# Mutating a minibinder against a Bacteroides lipocalin family protein

The target was a lipocalin family protein from Bacteroides, possibly a single domain of it. The site lay mostly on its loops, where exposed aromatic side chains sat beside basic ones.

Target sequence: MSKFWAIKDDVQTVPYVDLERYMGLWYEIASYPKWFEKGLTDVSAYYAIDGNSVNVINSGYKNGKLKRAKGRAAVVEGWGNARLKVSFFRPFYGKYWVVDLAPDYSWAVVSHPRRSSLWILCRTKTMDEACYESILNRLASNGFDTSLLVRMHHSL

Starting binder, a helical minibinder of 82 residues: DETEEEIVQKLDLLLEQDDLEEVRELAKILVKEAKKRGISEREFKRLIVLAYHNAGYNGQSEEELMKTPEAKIILKAFREAQ

Predicted starting complex, target first:
Amino acid sequence: MSKFWAIKDDVQTVPYVDLERYMGLWYEIASYPKWFEKGLTDVSAYYAIDGNSVNVINSGYKNGKLKRAKGRAAVVEGWGNARLKVSFFRPFYGKYWVVDLAPDYSWAVVSHPRRSSLWILCRTKTMDEACYESILNRLASNGFDTSLLVRMHHSL
Amino acid sequence: DETEEEIVQKLDLLLEQDDLEEVRELAKILVKEAKKRGISEREFKRLIVLAYHNAGYNGQSEEELMKTPEAKIILKAFREAQ
Repeated sequence: MSKFWAIKDDVQTVPYVDLERYMGLWYEIASYPKWFEKGLTDVSAYYAIDGNSVNVINSGYKNGKLKRAKGRAAVVEGWGNARLKVSFFRPFYGKYWVVDLAPDYSWAVVSHPRRSSLWILCRTKTMDEACYESILNRLASNGFDTSLLVRMHHSL
Repeated sequence: DETEEEIVQKLDLLLEQDDLEEVRELAKILVKEAKKRGISEREFKRLIVLAYHNAGYNGQSEEELMKTPEAKIILKAFREAQ
């Protein structure tokens, strides 16, 4: 009866993430919408290594006002840095799994292992459409419903 | 900045935990917060439904969602909290 037990947990992460290369600014290109993100534009995430953990700053605009959320992430050992736990409200945490990553770190795809969350991230506010379509095709082949993705609006 | 928004975010995280004992422990914390803010059981059930919808679980009724092991644990904690 639980929906989490009915869904097979077979999401695979990339074999390795160079954590230092992964740091810095990421713009959201598309995501599964969350009720608490309704009305946000210009969504970005900033990551910086701080000792044994990662500082996280998520930013966006709502009604013309900057909104920020500060959190921390920790790497789950044994998965090549591709699996992290992120917390904005201790002791609550979310799972952050890097499931696709450009060889040059120009874009990344992040999900929850149960496919309940999905983000497509890019170093730039826009992504080449052919690249975006290739990402969607791979996601669909891996059991994600890409029709649920909503594109983020960024002011240029 | 909204009380309901923060509770829904925490519920969303709680419903995704792998361990039901961890769900039970975190539920105690969240429920105390909800009751301090004057949230009724009916309002709290609505917030659980919103959290499930955030997880993409939109094809089931409230009745069906409340029968999940996670929701049962969370509601039990709500009813038992002072």

All structures and binding outcomes here were computed, and none was measured in the lab. Each design was made from, and compared with, the best one so far, which I call the template. Mutations are always in the binder.

## Q9D + E70H

Q9, in helix 1, rested on the target's F36 and F89, while E70, in helix 5, grazed its W5. With Q9D + E70H, predicted affinity fell. H70 settled against the target's W5, but D9 only brushed its W35 and F36, and binder D12 lost its salt bridge to target K34. A short, charged side chain may have suited that aromatic surface poorly.

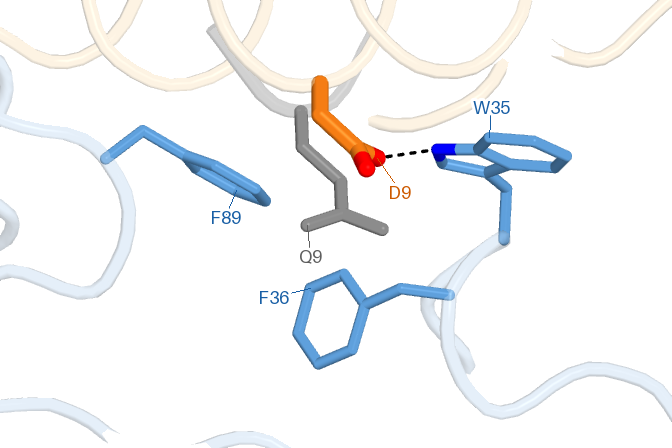
Q9D near target W35, F36 and F89, with the old side chain gray, the new one orange and target residues blue. The close-ups each come from a single predicted structure, whose polar contacts are dashed; some don't hold up in repeat predictions, and the text doesn't count them.

## E6D + E70F

E6, in helix 1, lay against the target's F89, and E70 just reached its W5. My guess from the prediction was that E6D + E70F weakened binding. Neither new residue held a steady contact, and the binder's D12 salt bridge was lost again. Aspartate was perhaps too short to reach target F89.

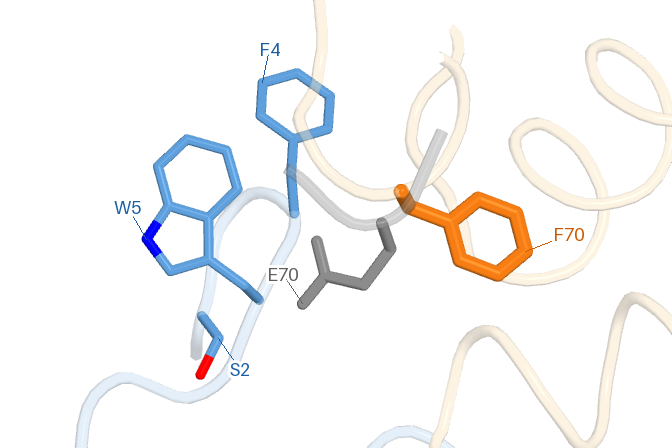
E70F near target S2, F4 and W5.

## L30W + Y57E

L30, in helix 2, packed against the target's F92. Y57, in a loop, lay against its K3 and hydrogen-bonded to that residue's backbone. The computed verdict was that L30W + Y57E made the binder much worse. No reliable bound structure emerged. Crowding by tryptophan or loss of the tyrosine ring could have been responsible.

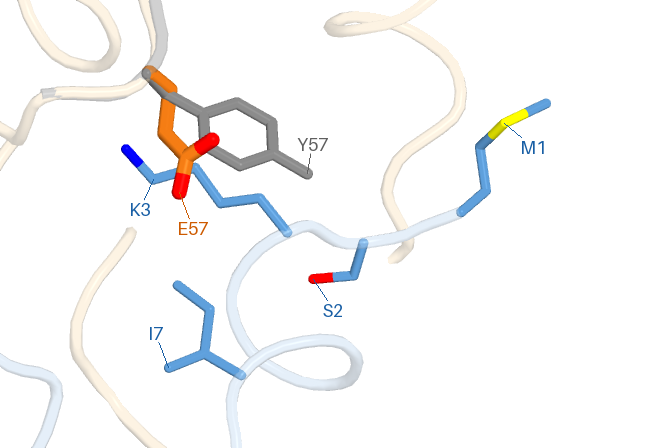
Y57E laid onto the template's pose, near target M1, S2, K3 and I7.

## L26Y

L26, in helix 2, sat against the target's P91 and F92. After L26Y, predicted affinity was far lower. The complex could not be modelled with confidence, but this mutation came alone, so I inferred that the spot needed something close to leucine's size and nonpolar character.

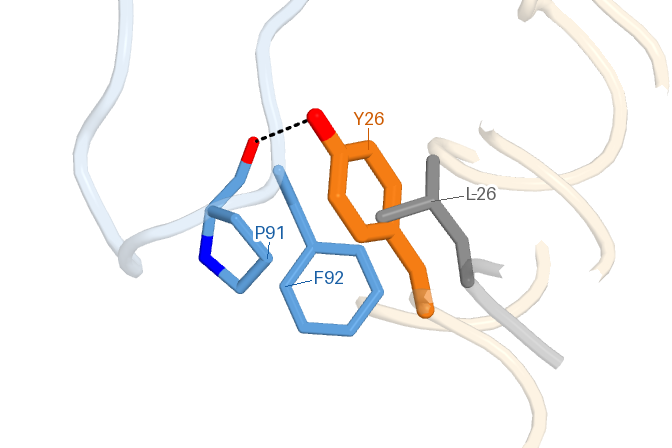
L26Y near target P91 and F92.

## D1Q + Q9D

D1, at the binder's N-terminus, had no lasting target contact, while Q9 touched the target's F36 and F89. I'd call D1Q + Q9D a predicted loser for binding. Its placement on the target was uncertain. Q9D had now appeared in two poorer designs, which made it suspect, though it was never tested alone.

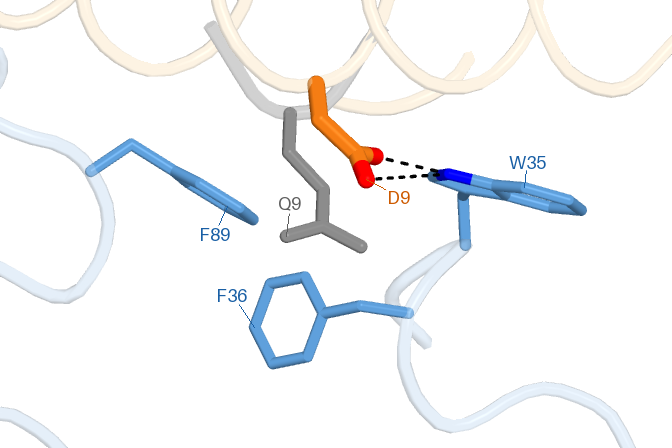
Q9D near target W35, F36 and F89.

## E5V + Q17V

E5, in helix 1, leaned on the target's W35. Q17, in the following loop, packed against its Y93 and hydrogen-bonded to it. The E5V + Q17V variant showed essentially unchanged predicted binding. V5 kept the packing, whereas V17 only skimmed target R114. Binder D12 gained contact with target F36, and binder L15 a backbone hydrogen bond to target R114, possibly compensating.

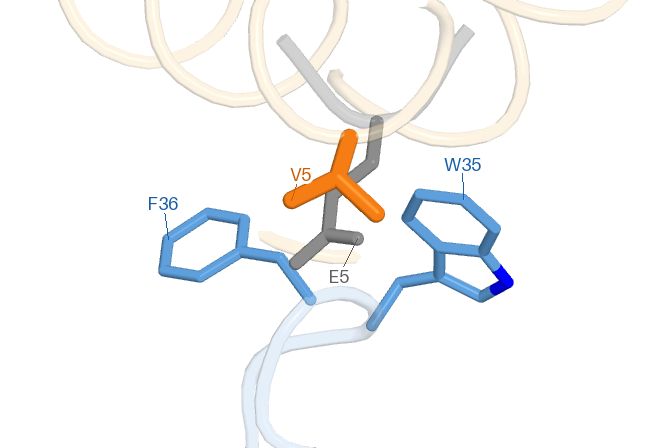
E5V near target W35 and F36.

## D12E + L26F

D12, in helix 1, formed a salt bridge with the target's K34, and L26 contacted its P91 and F92. With D12E + L26F, computed affinity dropped sharply. No dependable pose was found. This fitted the idea that an aromatic ring was too bulky at binder position 26, although D12E may have contributed.

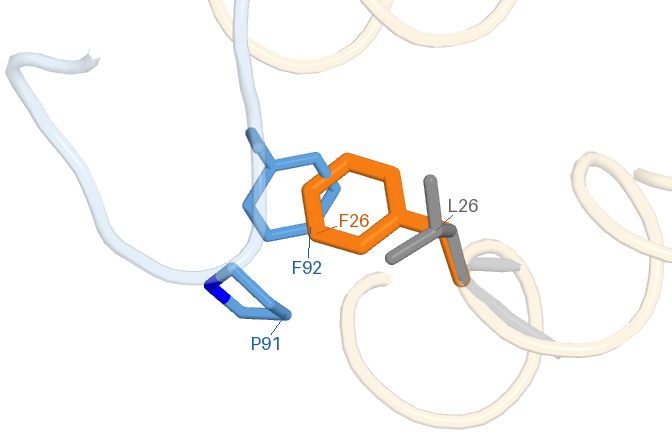
L26F laid onto the template's pose, near target P91 and F92.

## E22A + E64L

E22, in helix 2, lightly touched the target's Y93, as E64, in helix 4, did its M1. Going by the prediction, my guess was that E22A + E64L weakened binding. The bound arrangement became uncertain, which such marginal contacts did not explain.

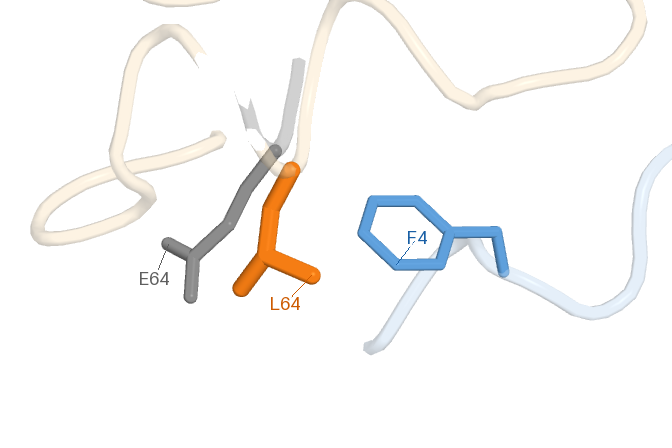
E64L near target F4.

## V8M

V8, in helix 1, packed against the target's W35. V8M was predicted to make the binder neither better nor worse. M8 kept that contact while neighboring ones shifted: binder Q9 gained target W35 and binder L50 lost it. There seemed to be room for a longer nonpolar side chain, but no net benefit.

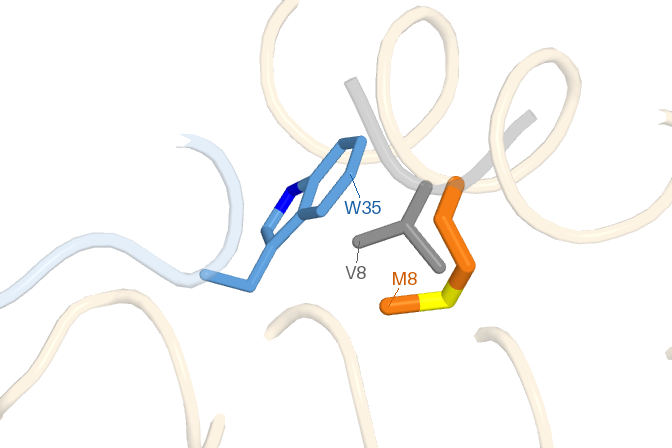
V8M near target W35.

## K10N + K67R

K10, in helix 1, lay across the target's F89 and F92, while the binder's K67, in helix 4, made no steady contact. After K10N + K67R, modelled affinity was much lower, and the binder had no convincing placement. I suspected K10N, since asparagine lacks the long hydrocarbon stretch that lysine can lay on aromatic rings, but the pair was not separated.

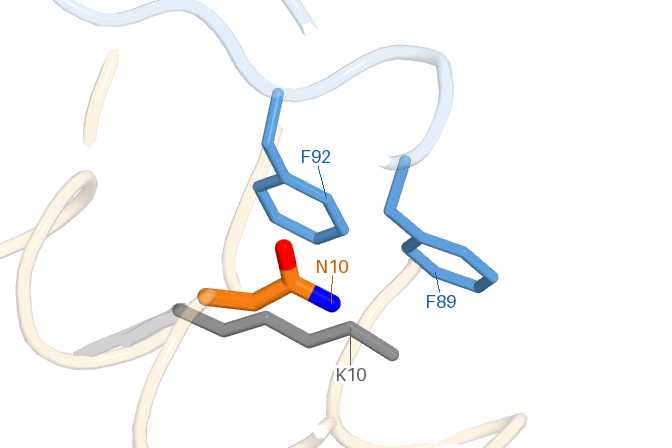
K10N near target F89 and F92.

## L13N

L13, in helix 1, rested on the target's F92 and Y93. I'd call L13N a predicted winner for binding, and it became the template. N13 touched the same rings, and binder Q17 gained a backbone hydrogen bond to target R114. The smaller, polar side chain may have let the end of the helix settle differently, though the contacts did little to explain the gain.

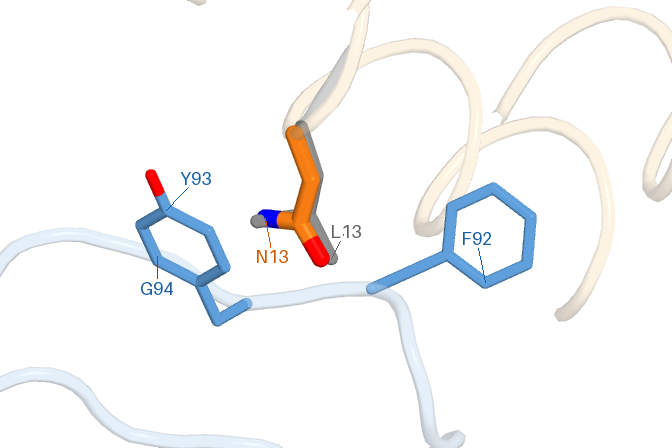
L13N near target F92, Y93 and G94.

## E5Y + L50V

E5 and L50, the latter in helix 3, both touched the target's W35. The E5Y + L50V variant showed poorer predicted binding. V50 stayed put, but Y5 moved onto target F36 and F89. Binder E22 lost a hydrogen bond to target Y93, and binder I29 came away from target P91, suggesting that helix 2 had been nudged.

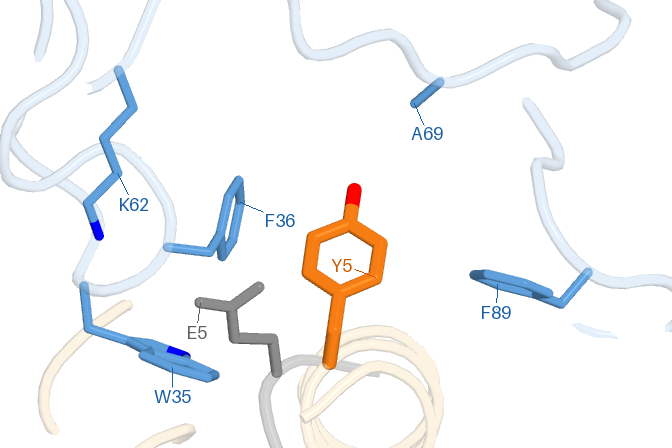
E5Y near target W35, F36, K62, A69 and F89.

## D12Y + N54D

In this template, D12 only grazed the target's K34. N54, in helix 3, packed against its K34 and W35, with hydrogen bonds involving the backbone. With D12Y + N54D, predicted affinity rose, and both mutations were carried forward.

Y12 packed against target K34 and F36 and hydrogen-bonded to target S116 and S117. D54 kept the old contacts and added target F36, while binder E16 gained a salt bridge to target R114. Tyrosine's ring and hydroxyl plausibly bridged two target loops, and aspartate may have suited the nearby lysine. Neither could be credited alone.

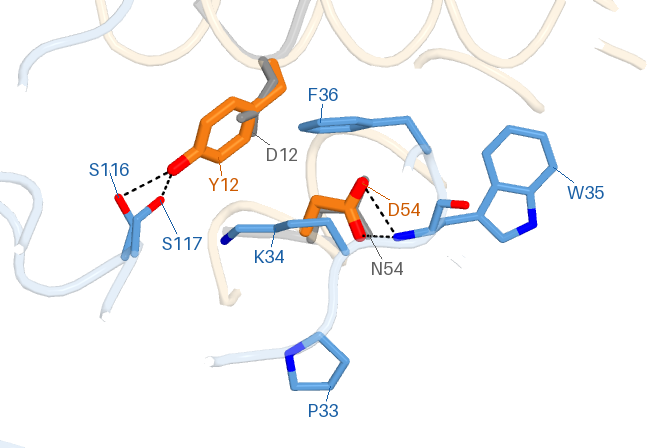
D12Y + N54D near target P33, K34, W35, F36, S116 and S117.

## E6T + L26E

E6 touched the target's F89, and L26 its P91 and F92. My guess from the modelling was that E6T + L26E greatly weakened binding. T6 kept its contact, but E26 held only target P91. Swapping leucine for a charge beside that nonpolar patch was the likelier cause.

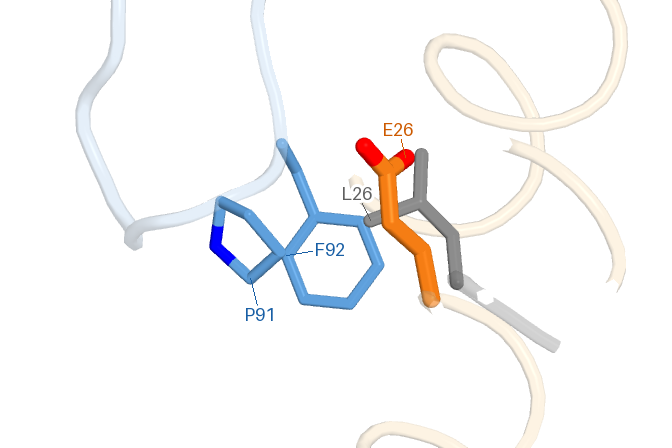
L26E near target P91 and F92.

## E4H

E4, in helix 1, lay against the target's W35. By the computed result, E4H made the binder grip the target about as well as before, and the template stayed. H4 made the same contact, so the negative charge seemed dispensable.

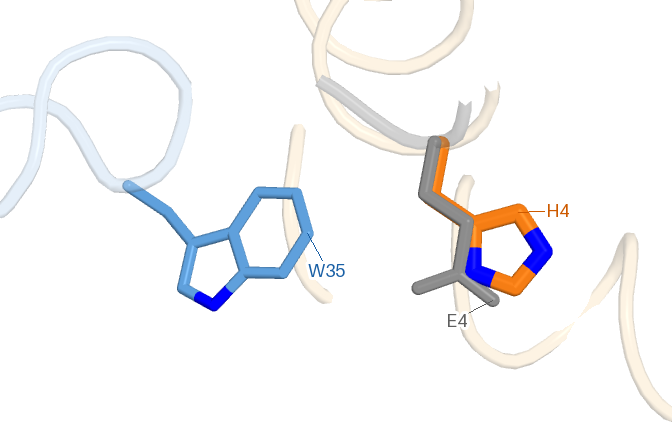
E4H near target W35.

## L14Y

L14, in helix 1, just reached the target's F92. After L14Y, predicted affinity was lower. Y14 found no steady partner, and hydrogen bonds were lost from binder Y12 to target S116 and from binder Q17 to target R114. The large ring probably disturbed how the helix sat.

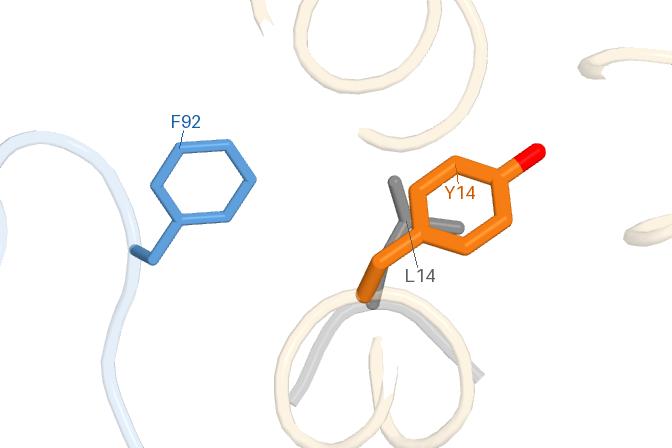
L14Y near target F92.

## L15H

L15, late in helix 1, made a backbone hydrogen bond with the target's R114. I'd call L15H a loser for predicted binding. H15 kept that bond, but binder D18 lost its salt bridge to the same arginine, which may account for the decline.

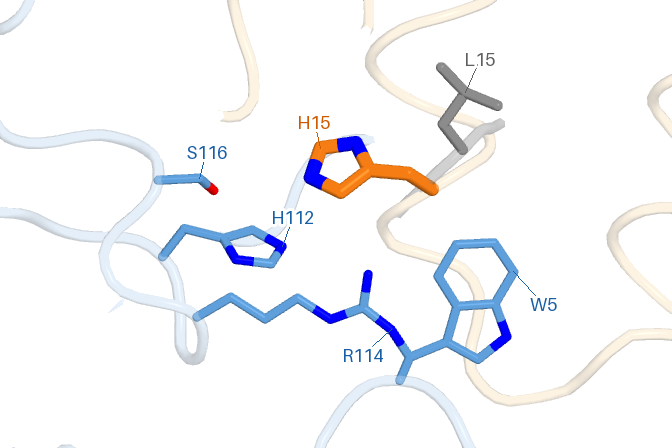
L15H near target W5, H112, R114 and S116.

## L14I + E16L

L14 had only a glancing contact with the target's F92. E16, at the end of helix 1, packed against its H112, formed a salt bridge with its R114 and hydrogen-bonded to its S116. The L14I + E16L variant showed better predicted binding and became the template.

I14 packed against target F92, and L16 against target H112 and S116. Isoleucine may have fitted where tyrosine had not, and exposed polar bonds, which compete with water, can be worth less than close packing. Each mutation's share was unknown.

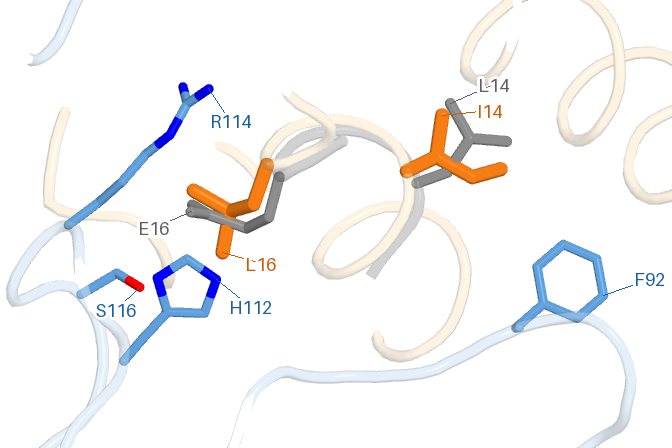
L14I + E16L near target F92, H112, R114 and S116.

## Q9M + Q17Y

Q9 now rested on the target's F36, while Q17 engaged its Y93 and made a backbone hydrogen bond with its R114. With Q9M + Q17Y, predicted affinity stayed about where it was, so neither was kept. M9 added target F89, and Y17 held target Y93 but not R114. Gains and losses apparently balanced.

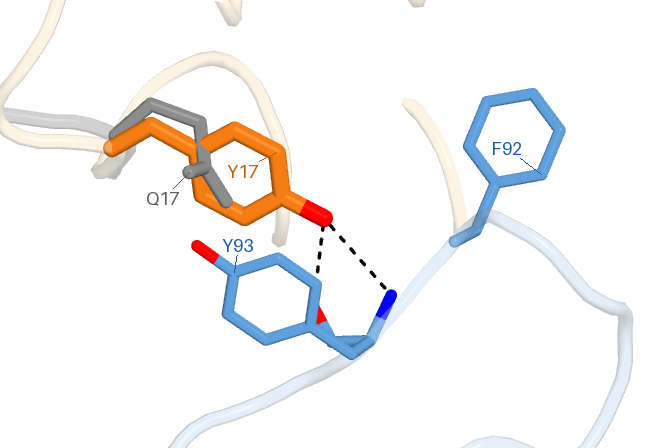
Q17Y near target F92 and Y93.

## The final design

The best design carried D12Y + L13N + L14I + E16L + N54D. Its interface was modelled confidently, and its predicted binding was far better than the starting binder's.

Final sequence: DETEEEIVQKLYNILLQDDLEEVRELAKILVKEAKKRGISEREFKRLIVLAYHDAGYNGQSEEELMKTPEAKIILKAFREAQ

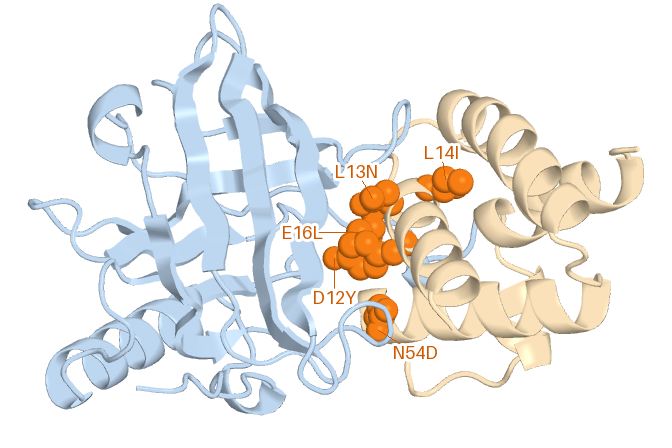
The whole final complex, with the target pale blue, the binder pale orange and side chains that differ from the start as orange spheres.

## What the target wanted from a binder

The predictions favored aliphatic packing on the target's P91 and F92, supplied by binder L26, I29, L30 and I14, with the long K10 side chain reaching across target F89 and F92. Leucine at binder position 26 looked especially important, and the small, polar N13 beat leucine beside target Y93.

Around the target's K34, W35 and F36, they favored binder Y12 together with D54, the tyrosine also bonding to target S116 and S117. Binder L16, introduced with I14, covered target H112, while binder D18 supplied a negative charge for target K95 and R114. Binder positions 4 and 8 tolerated the substitutions tried, as did 17 in paired designs.

The predictions argued against tyrosine at binder positions 14 and 26, and histidine at 15. With less certainty, because they came in pairs, they also disfavored phenylalanine or glutamate at 26, aspartate at 9, asparagine at 10, and L30W + Y57E.